The binder, a nanobody, covers a helical surface of a WXG100 family type VII secretion target. Leucines, an isoleucine, a valine and a tryptophan make much of this surface hydrophobic, with serines, a histidine and several charged residues alongside. All structures and outcomes here come from computation, and none has been measured.

Target sequence: MGNPDIQDLNSRAASLRSLADHIESLVDPPHTQSTQTMKTWAGPNADDVRGKLKSWRTKCSTVAKTLRVEAHKASQEAKDLQHPKK

Starting nanobody, numbered sequentially along its chain: QVQLQESGGGLVQAGGSLRLSCVASGRIDSNSAMVWFRQAPGKERKFVAAINKRRIAYAESVKGRFTISRDNAKNTVHLQMNSLKPEDTAVYYCHSMQFGTMEDYWGKGTQVTVSS

Here is the predicted structure of the unmutated complex.
């Protein structure tokens, strides 16, 4: 019934978004209290931990964004196949 | 602490197959994400495929042709590449994200060249 390429594209977009969401879920919610506690710490060890956490979040967000850009491409191609030509 | 080494690249004719491996020399946590990227000459590094404990995902450009898999007993990730095209020519990099230690690692890359 549906175009198999459209089904494949939408499925791949969903998989990419699911992986991006999962990567970001591993960074933030379970450690929110730890982050607040680290903000009250003083000294060089606390600063080192804050720096590593910030850098790690950036790396995870970058990968998640890359996955979502790929998901958008797949979704857009699926839409183009459903609506032929301008 | 963890070193990644890619292998399995080479020269192959269009329509052919290659199997890339990425072996880790060190502890890989069970929640790690293992990602393949590729970089063609003069282009930005682009996502190819990723695997973690719960998910597998692929770039649209490799739909149906590439399969990522993971062998935890051997600390190895594979990328089976079938129906290769000249546009797949690139250096392929393995990337590991270790959520337990908040560290990531890159391999040195392996060259894949697909001739027409």
């Amino acid at each position: 019934m549906g175009n198999p390429d459209i089904q494949d594209l939408n499925s791949r977009a969903a998989s990419l978004r699911s992986l991006a969401d999962h990567i970001e879920s591993l960074v933030d919610p379970p450690h929110t209290q730890s982050t607040q506690t680290m903000k009250t710490w003083a000294g060089p060890n606390a600063d080192d931990v804050r720096g590593k956490l910030k850098s790690w979040r950036t790396k995870c967000s970058t990968v998640a964004k890359t996955l979502r850009v790929e998901a958008h491409k797949a979704s857009q191609e699926a839409k183009d196949l459903q609506h032929p030509k301008k | 602490q963890v070193q990644l080494q890619e292998s399995g690249g080479g020269l192959v004719q269009a329509g052919g197959s290659l199997r890339l491996s990425c072996v880790a020399s060190g502890r890989i946590d069970s929640n790690s994400a293992m990602v393949w990227f590729r970089q063609a000459p003069g282009k930005e590094r682009k996502f190819v495929a990723a695997i973690n404990k719960r998910r597998i995902a692929y770039a649209e450009s490799v739909k149906g042709r590439f399969t990522i898999s993971r062998d935890n007993a051997k600390n190895t990730v594979h990328l089976q590449m079938n129906s290769l095209k000249p546009e797949d020519t690139a250096v392929y990099y393995c990337h590991s994200m270790q959520f337990g230690t908040m560290e990531d690692y890159w391999g040195k890359g392996t060259q894949v060249t697909v001739s027409s």

## Step 1: position 58

The first swap is tyrosine 58 to aspartate, in the binder's CDR2 loop, where the tyrosine only grazes target Leu16. Predicted binding gets better, and this becomes the running best. Asp58 forms a salt bridge with target Arg12, so a marginal contact appears to give way to a useful charge pair. Binder Asn52 also settles against target Leu19.

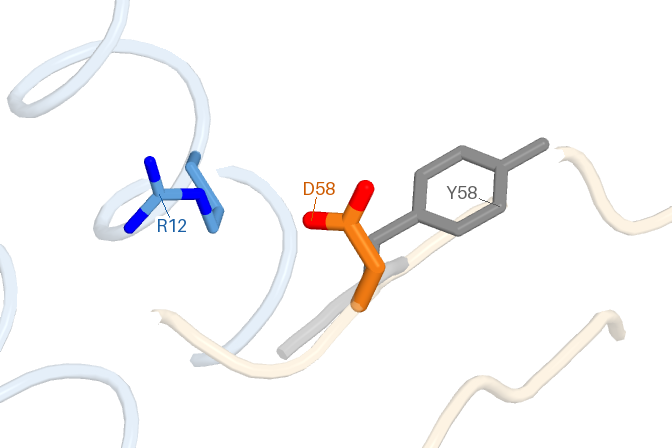
Tyrosine 58 to aspartate beside target Arg12, with the old side chain gray, the new one orange and target residues blue. Throughout, dashed lines are the polar contacts of just the one model drawn; only those that persist from model to model count as bonds in the text.

## Step 2: positions 57 and 97

Alanine 57 to tryptophan comes with methionine 97 to histidine. The alanine rests on target Leu16, and the methionine, in CDR3, on target Trp56, Cys60 and Val63. Predicted affinity after the pair: greatly reduced, so the running best stands. No reliable pose emerges. Crowding at 57 or a polar ring in a hydrophobic site could be responsible.

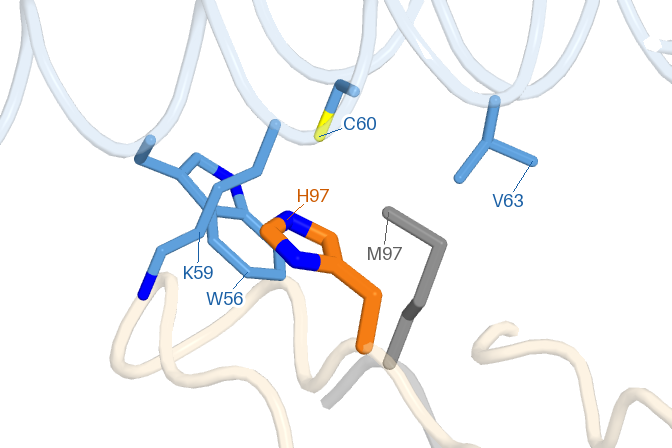
Methionine 97 to histidine, laid onto the earlier pose, with target Trp56, Lys59, Cys60 and Val63.

## Step 3: positions 98 and 102

The swaps are glutamine 98 to histidine and methionine 102 to leucine. The glutamine brushes target Trp56, while the methionine lies against target Lys52, Leu53 and Trp56. Modelling suggests much poorer binding, and neither is kept. The binder's placement is too uncertain for contacts to explain the loss.

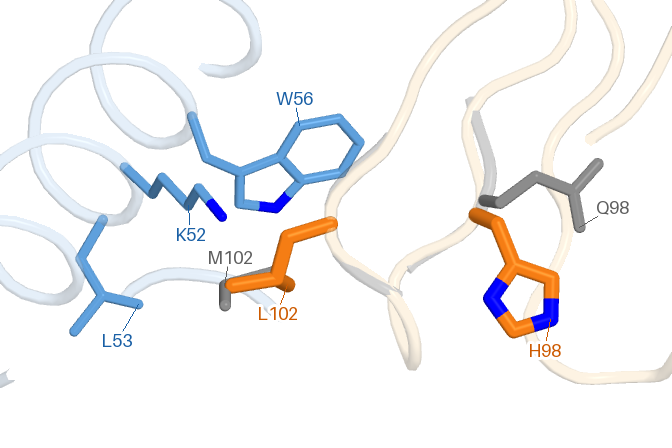
Methionine 102 to leucine and glutamine 98 to histidine, with target Lys52, Leu53 and Trp56.

## Step 4: position 58

Aspartate 58 to tryptophan replaces the residue paired with target Arg12. With this swap, predicted binding gets worse, so aspartate stays. The tryptophan leans on Arg12, and binder Lys63 reaches target Asp8, but this packing apparently cannot make up for the salt bridge.

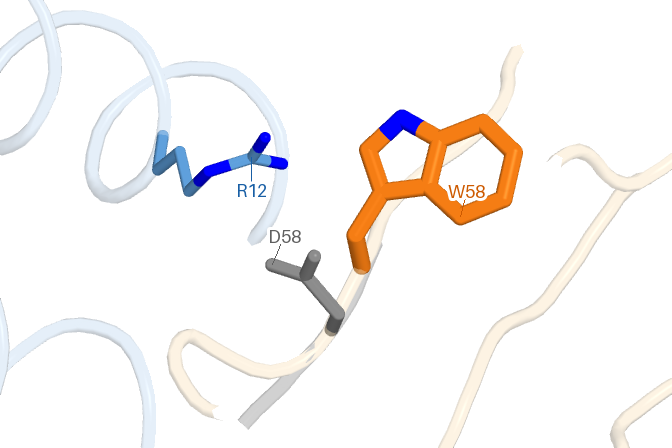
Aspartate 58 to tryptophan beside target Arg12.

## Step 5: position 98

Glutamine 98 to isoleucine changes a residue at the fringe of target Trp56. Expected affinity after the swap: reduced, and the glutamine remains. Isoleucine makes similarly little contact. Elsewhere, binder Ala57 gains target Leu19, binder Glu60 loses a backbone hydrogen bond to target Glu70, and binder Met102 leaves target Lys52. The cost may therefore be indirect.

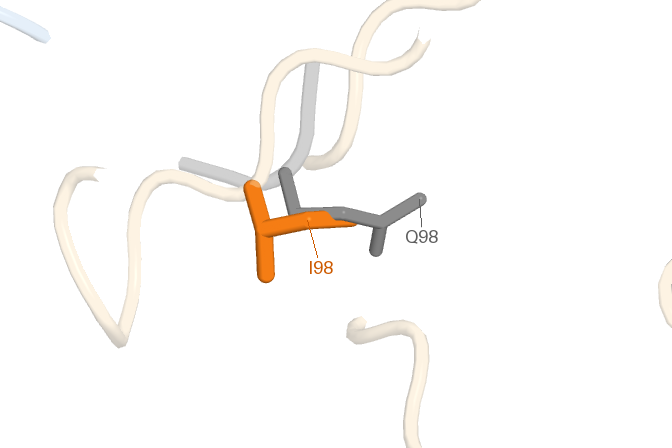
Glutamine 98 to isoleucine, with no target residue near enough to draw.

## Step 6: positions 58 and 103

Aspartate 58 to proline is paired with glutamate 103 to aspartate. The old residues form salt bridges with target Arg12 and Lys52, respectively. The calculation suggests poorer binding, and both swaps are dropped. The pose is uncertain, but proline removes a charge and restricts the backbone, while the shorter acid may struggle to reach the lysine.

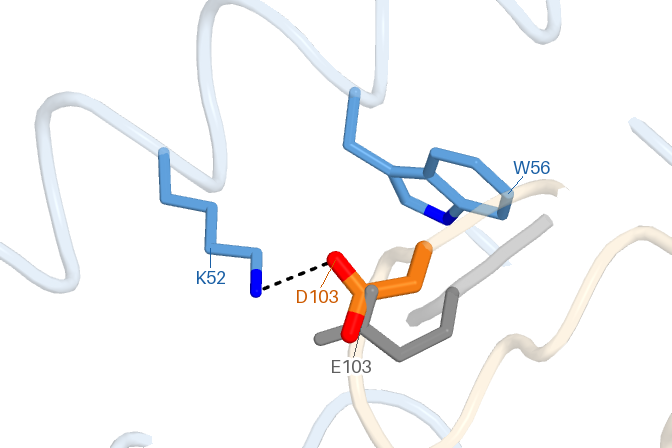
Glutamate 103 to aspartate, with target Lys52 and Trp56.

## Step 7: positions 99 and 104

Next come phenylalanine 99 to tyrosine and aspartate 104 to valine. The phenylalanine sits among target Ile23, Leu26, Trp56 and Cys60, and the aspartate pairs with target Lys59. Here modelled binding gets far worse, leaving the running best as it is. There is no dependable pose. Burying a hydroxyl and giving up a salt bridge are both plausible costs.

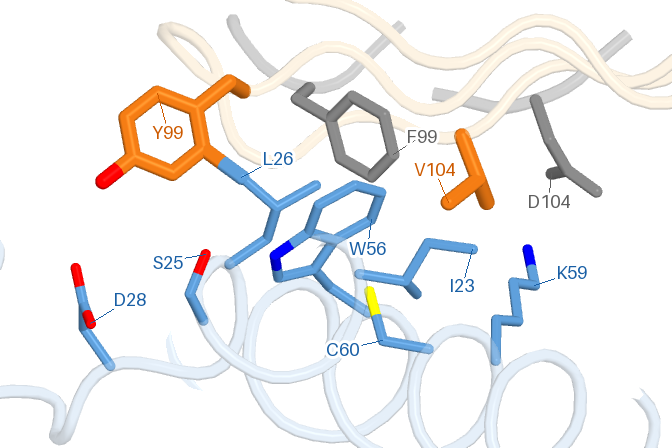
Phenylalanine 99 to tyrosine and aspartate 104 to valine, with target Ile23, Leu26, Trp56, Lys59 and Cys60.

## Step 8: positions 52 and 55

Asparagine 52 to leucine accompanies arginine 55 to glutamine. Both old residues touch target Leu19, and the arginine also meets target His22 and hydrogen bonds to target Ser18. Predicted affinity after these swaps: improved, and both join the running best.

Leu52 covers target Leu19 and His22, while Gln55 hydrogen bonds to both Ser18 and His22. Added hydrophobic contact and the new polar link may each help, though their shares cannot be separated. The gain comes despite binder Glu60 losing its backbone bond to target Glu70.

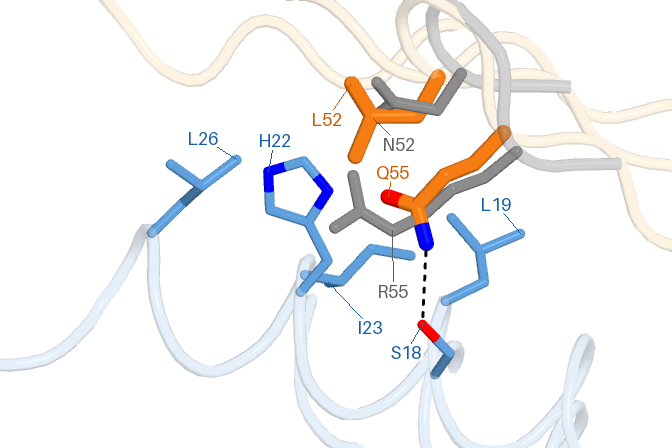
Arginine 55 to glutamine and asparagine 52 to leucine, with target Ser18, Leu19, His22, Ile23 and Leu26.

## Step 9: position 102

Methionine 102 to lysine alters the side chain lying on target Lys52, Leu53 and Trp56. Modelling suggests essentially unchanged binding, so the methionine stays. Lysine still touches Leu53 and Trp56, probably because its long hydrocarbon stem can stand in for methionine. Binder Glu103 loses its salt bridge to target Lys52, while binder Leu52 gains target Leu26.

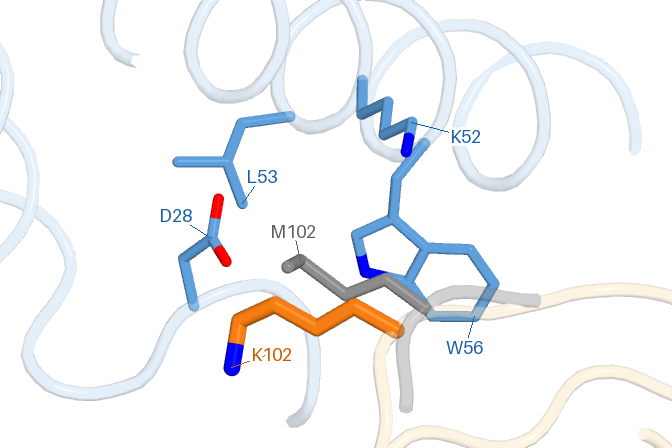
Methionine 102 to lysine, with target Asp28, Lys52, Leu53 and Trp56.

## Step 10: position 52

The swap is leucine 52 to valine, at the contact with target Leu19 and His22. Predicted binding gets far worse, and leucine is retained. Valine touches the same two residues, although binder Gln55 no longer rests against His22. A shorter side chain that branches near the backbone may fill the site less well, but the contacts hardly explain so large a drop.

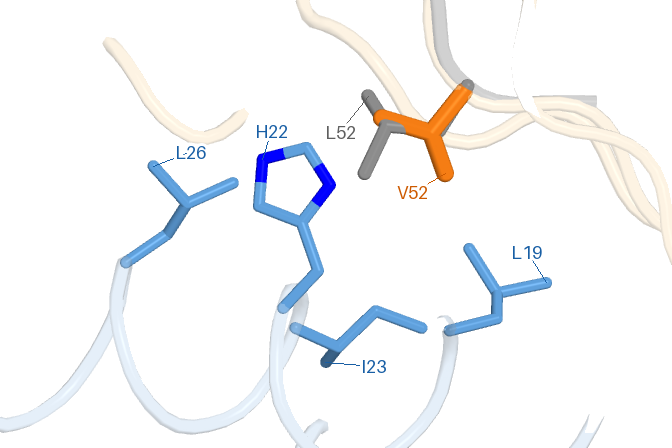
Leucine 52 to valine, with target Leu19, His22, Ile23 and Leu26.

## Step 11: positions 58 and 99

Aspartate 58 to methionine comes with phenylalanine 99 to leucine. The aspartate pairs with target Arg12, and the ring contacts target Ile23, Leu26 and Trp56. Computed affinity after the two swaps: sharply reduced, and neither carries forward. Without a trustworthy pose, the missing charge and the smaller hydrophobic side chain both remain suspects.

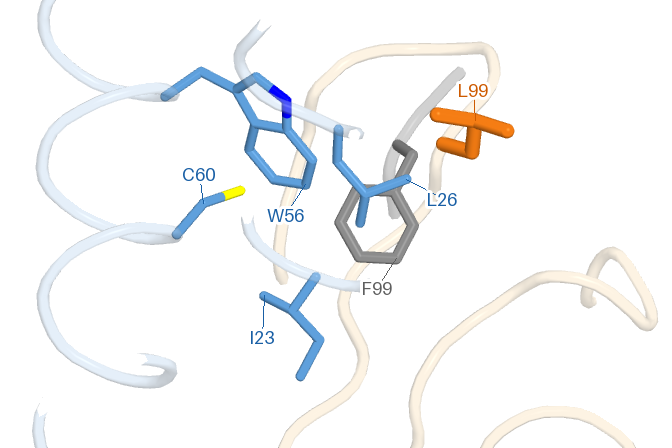
Phenylalanine 99 to leucine, with target Ile23, Leu26, Trp56 and Cys60.

## Step 12: positions 55 and 101

This step combines glutamine 55 to glutamate with threonine 101 to isoleucine. The glutamine hydrogen bonds to target Ser18 and His22, and the threonine has a backbone hydrogen bond with target Lys52. The calculation suggests about the same binding, and the running best holds. Glutamate preserves both bonds at 55, probably through its similar shape. Ile101 only skims Lys52, hinting that the backbone bond is dispensable.

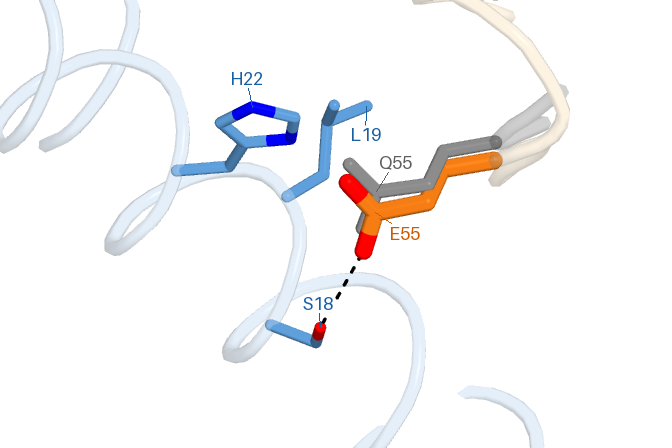
Glutamine 55 to glutamate, with target Ser18, Leu19 and His22.

## Step 13: positions 57 and 101

Alanine 57 to phenylalanine and threonine 101 to proline change the residues that meet target Leu16 and Lys52, respectively. For this pair, expected binding gets much worse, so both are discarded. The binder cannot be placed with confidence. The ring may be too large for the alanine's space, or proline may distort CDR3.

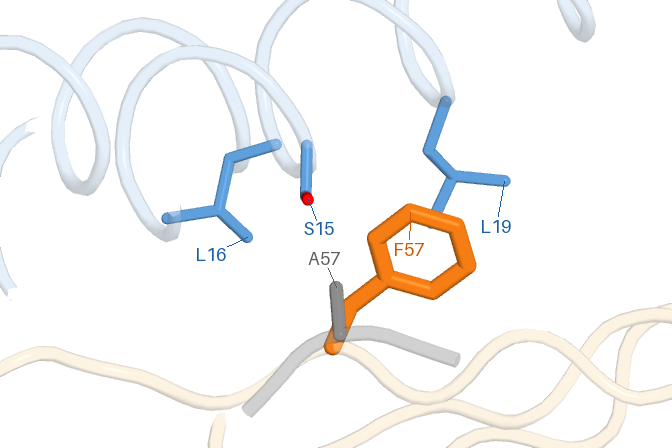
Alanine 57 to phenylalanine, with target Ser15, Leu16 and Leu19.

## Step 14: position 52

Leucine 52 to proline returns to the contact with target Leu19 and His22. Predicted affinity after the swap: greatly reduced, and leucine stays. The pose shifts, proline retains only Leu19, and binder Gln55 loses its hydrogen bonds to target Ser18 and His22. Proline probably disturbs how CDR2 sits, and a new contact between binder Asp104 and target Trp56 does not compensate.

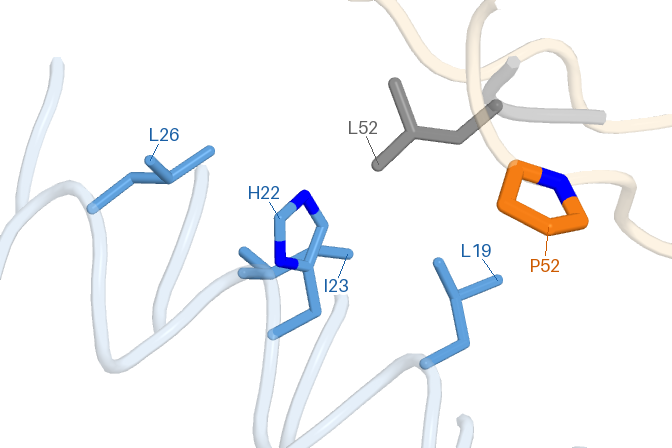
Leucine 52 to proline, with target Leu19, His22, Ile23 and Leu26.

## Step 15: positions 55 and 101

Glutamine 55 to tryptophan is tried with threonine 101 to valine. The glutamine bonds to target Ser18 and His22, the threonine to target Lys52. Modelling suggests far poorer binding, and the pair is set aside. Trp55 keeps the Ser18 bond but loses the one to His22, and Val101 scarcely reaches Lys52. Since a similar change at 101 is tolerated in step 12, tryptophan is the likelier cause, though it is not tested alone.

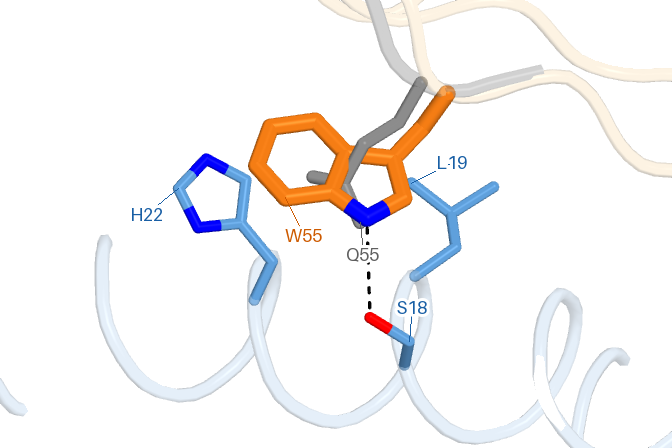
Glutamine 55 to tryptophan, with target Ser18, Leu19 and His22.

## Step 16: positions 57 and 99

Alanine 57 to leucine joins phenylalanine 99 to tyrosine. The alanine touches target Leu16, and the phenylalanine target Ile23, Leu26 and Trp56. Computed binding gets far worse, and the running best is unchanged. No reliable pose results. Extra bulk at 57 and a hydroxyl at 99 each echo earlier losses, but always in the company of another swap.

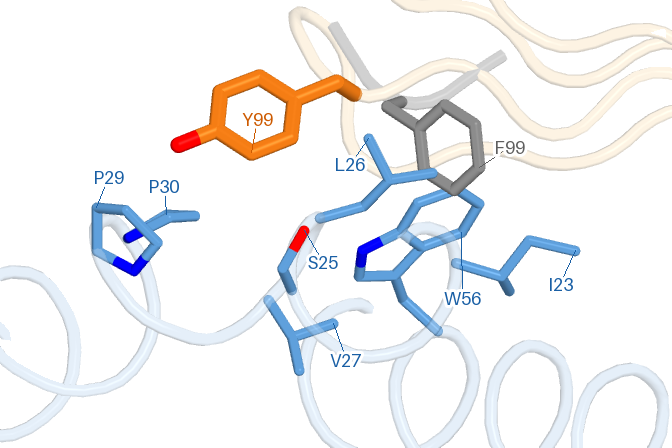
Phenylalanine 99 to tyrosine, with target residues including Ile23, Leu26, Val27 and Trp56.

## Step 17: positions 58 and 97

The swaps are aspartate 58 to tryptophan, at the salt bridge with target Arg12, and methionine 97 to phenylalanine, over target Trp56, Cys60 and Val63. Expected affinity afterward: much reduced, so neither is adopted. Trp58 has only a backbone hydrogen bond with Arg12. Phe97 adds target Lys59 to its contacts, but binder Glu103 loses its salt bridge to target Lys52. The tryptophan is already unfavorable alone, and a rigid ring at 97 may add strain.

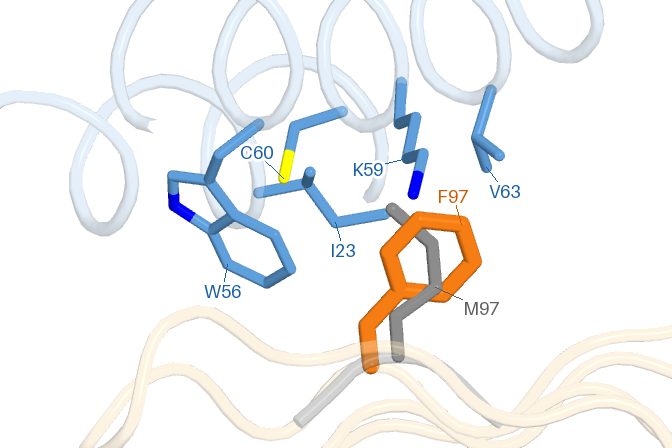
Methionine 97 to phenylalanine, with target Ile23, Trp56, Lys59, Cys60 and Val63.

## Step 18: positions 52 and 55

Leucine 52 to arginine comes with glutamine 55 to valine. Both old residues lie on target Leu19 and His22, and the glutamine bonds to target Ser18 and His22. The calculation suggests far poorer binding, and both swaps are dropped. Arg52 touches only Leu19, while Val55 just grazes target Ser15 and Leu19. Lost packing and lost hydrogen bonds are the likely costs.

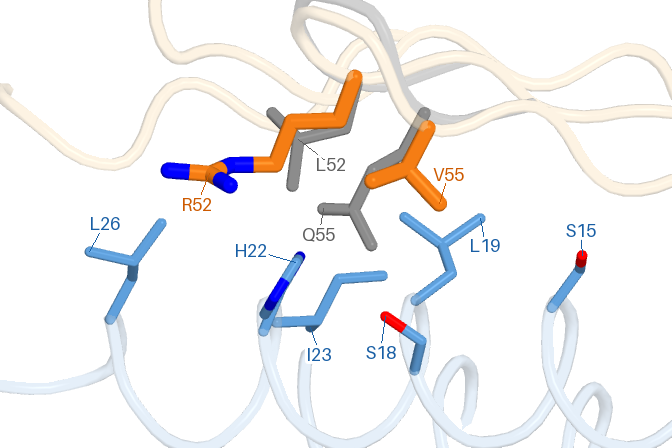
Leucine 52 to arginine and glutamine 55 to valine, with target residues including Ser15, Ser18, Leu19 and His22.

## Step 19: positions 97 and 101

Methionine 97 to leucine is combined with threonine 101 to tyrosine. The methionine covers target Trp56, Cys60 and Val63, and the threonine has its backbone bond with target Lys52. With these swaps, predicted binding gets better, and both enter the running best.

Leu97 keeps the same partners, while Tyr101 has no consistent target contact. Binder Leu52, Ala59 and Glu60 gain contacts with target Leu26, Glu70 and Leu9, respectively. The less flexible leucine may seat the binder better, although tyrosine could also help by shaping the loop.

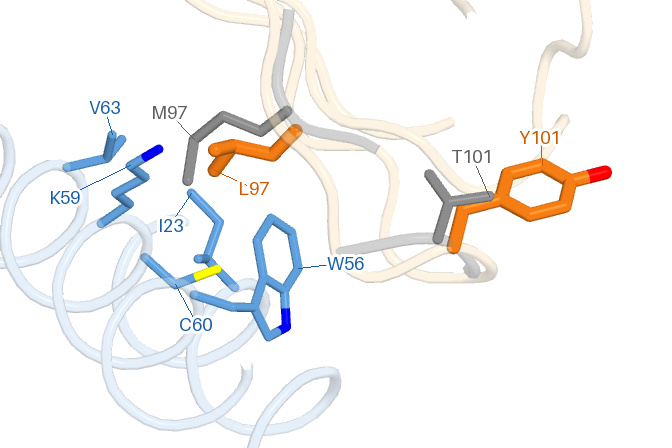
Methionine 97 to leucine and threonine 101 to tyrosine, with target Ile23, Trp56, Lys59, Cys60 and Val63.

## The resulting design

The best design overall comes from step 19: QVQLQESGGGLVQAGGSLRLSCVASGRIDSNSAMVWFRQAPGKERKFVAAILKRQIADAESVKGRFTISRDNAKNTVHLQMNSLKPEDTAVYYCHSLQFGYMEDYWGKGTQVTVSS

It carries Leu52, Gln55, Asp58, Leu97 and Tyr101. Its predicted binding is far better than that of the starting nanobody, with moderate confidence in the modelled interface.

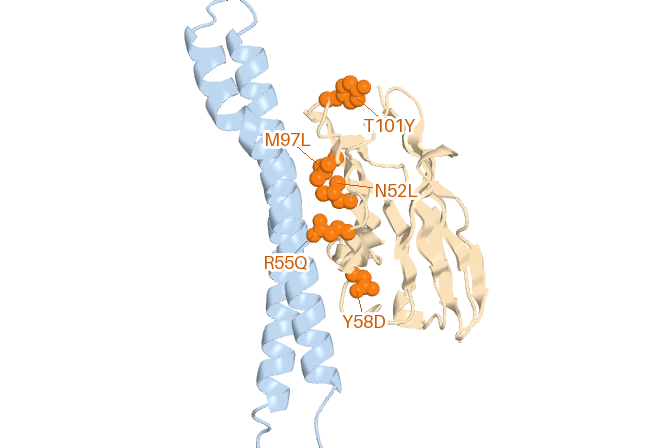
The final complex, with the target pale blue, the binder pale orange and the side chains that differ from the start as orange spheres.

In CDR2, the predictions favor aspartate at 58 opposite target Arg12, and leucine at 52 against target Leu19 and His22. Position 55 suits glutamine, or apparently glutamate, bonding to both target Ser18 and His22.

In CDR3, they favor hydrophobic cover around target Trp56: leucine at 97, phenylalanine at 99 and a long, flexible side chain at 102. Binder Asp104 retains its salt bridge with target Lys59. Framework Phe47, never varied, rests on target Leu16, Thr66 and Leu67.

Single swaps argue against valine or proline at binder position 52, tryptophan at 58 and isoleucine at 98. Bulky residues at 55 or 57 and replacements for Phe99 also look unfavorable, though that evidence comes only from paired swaps. Overall, the predictions favor a close fit and matched polar partners over added bulk.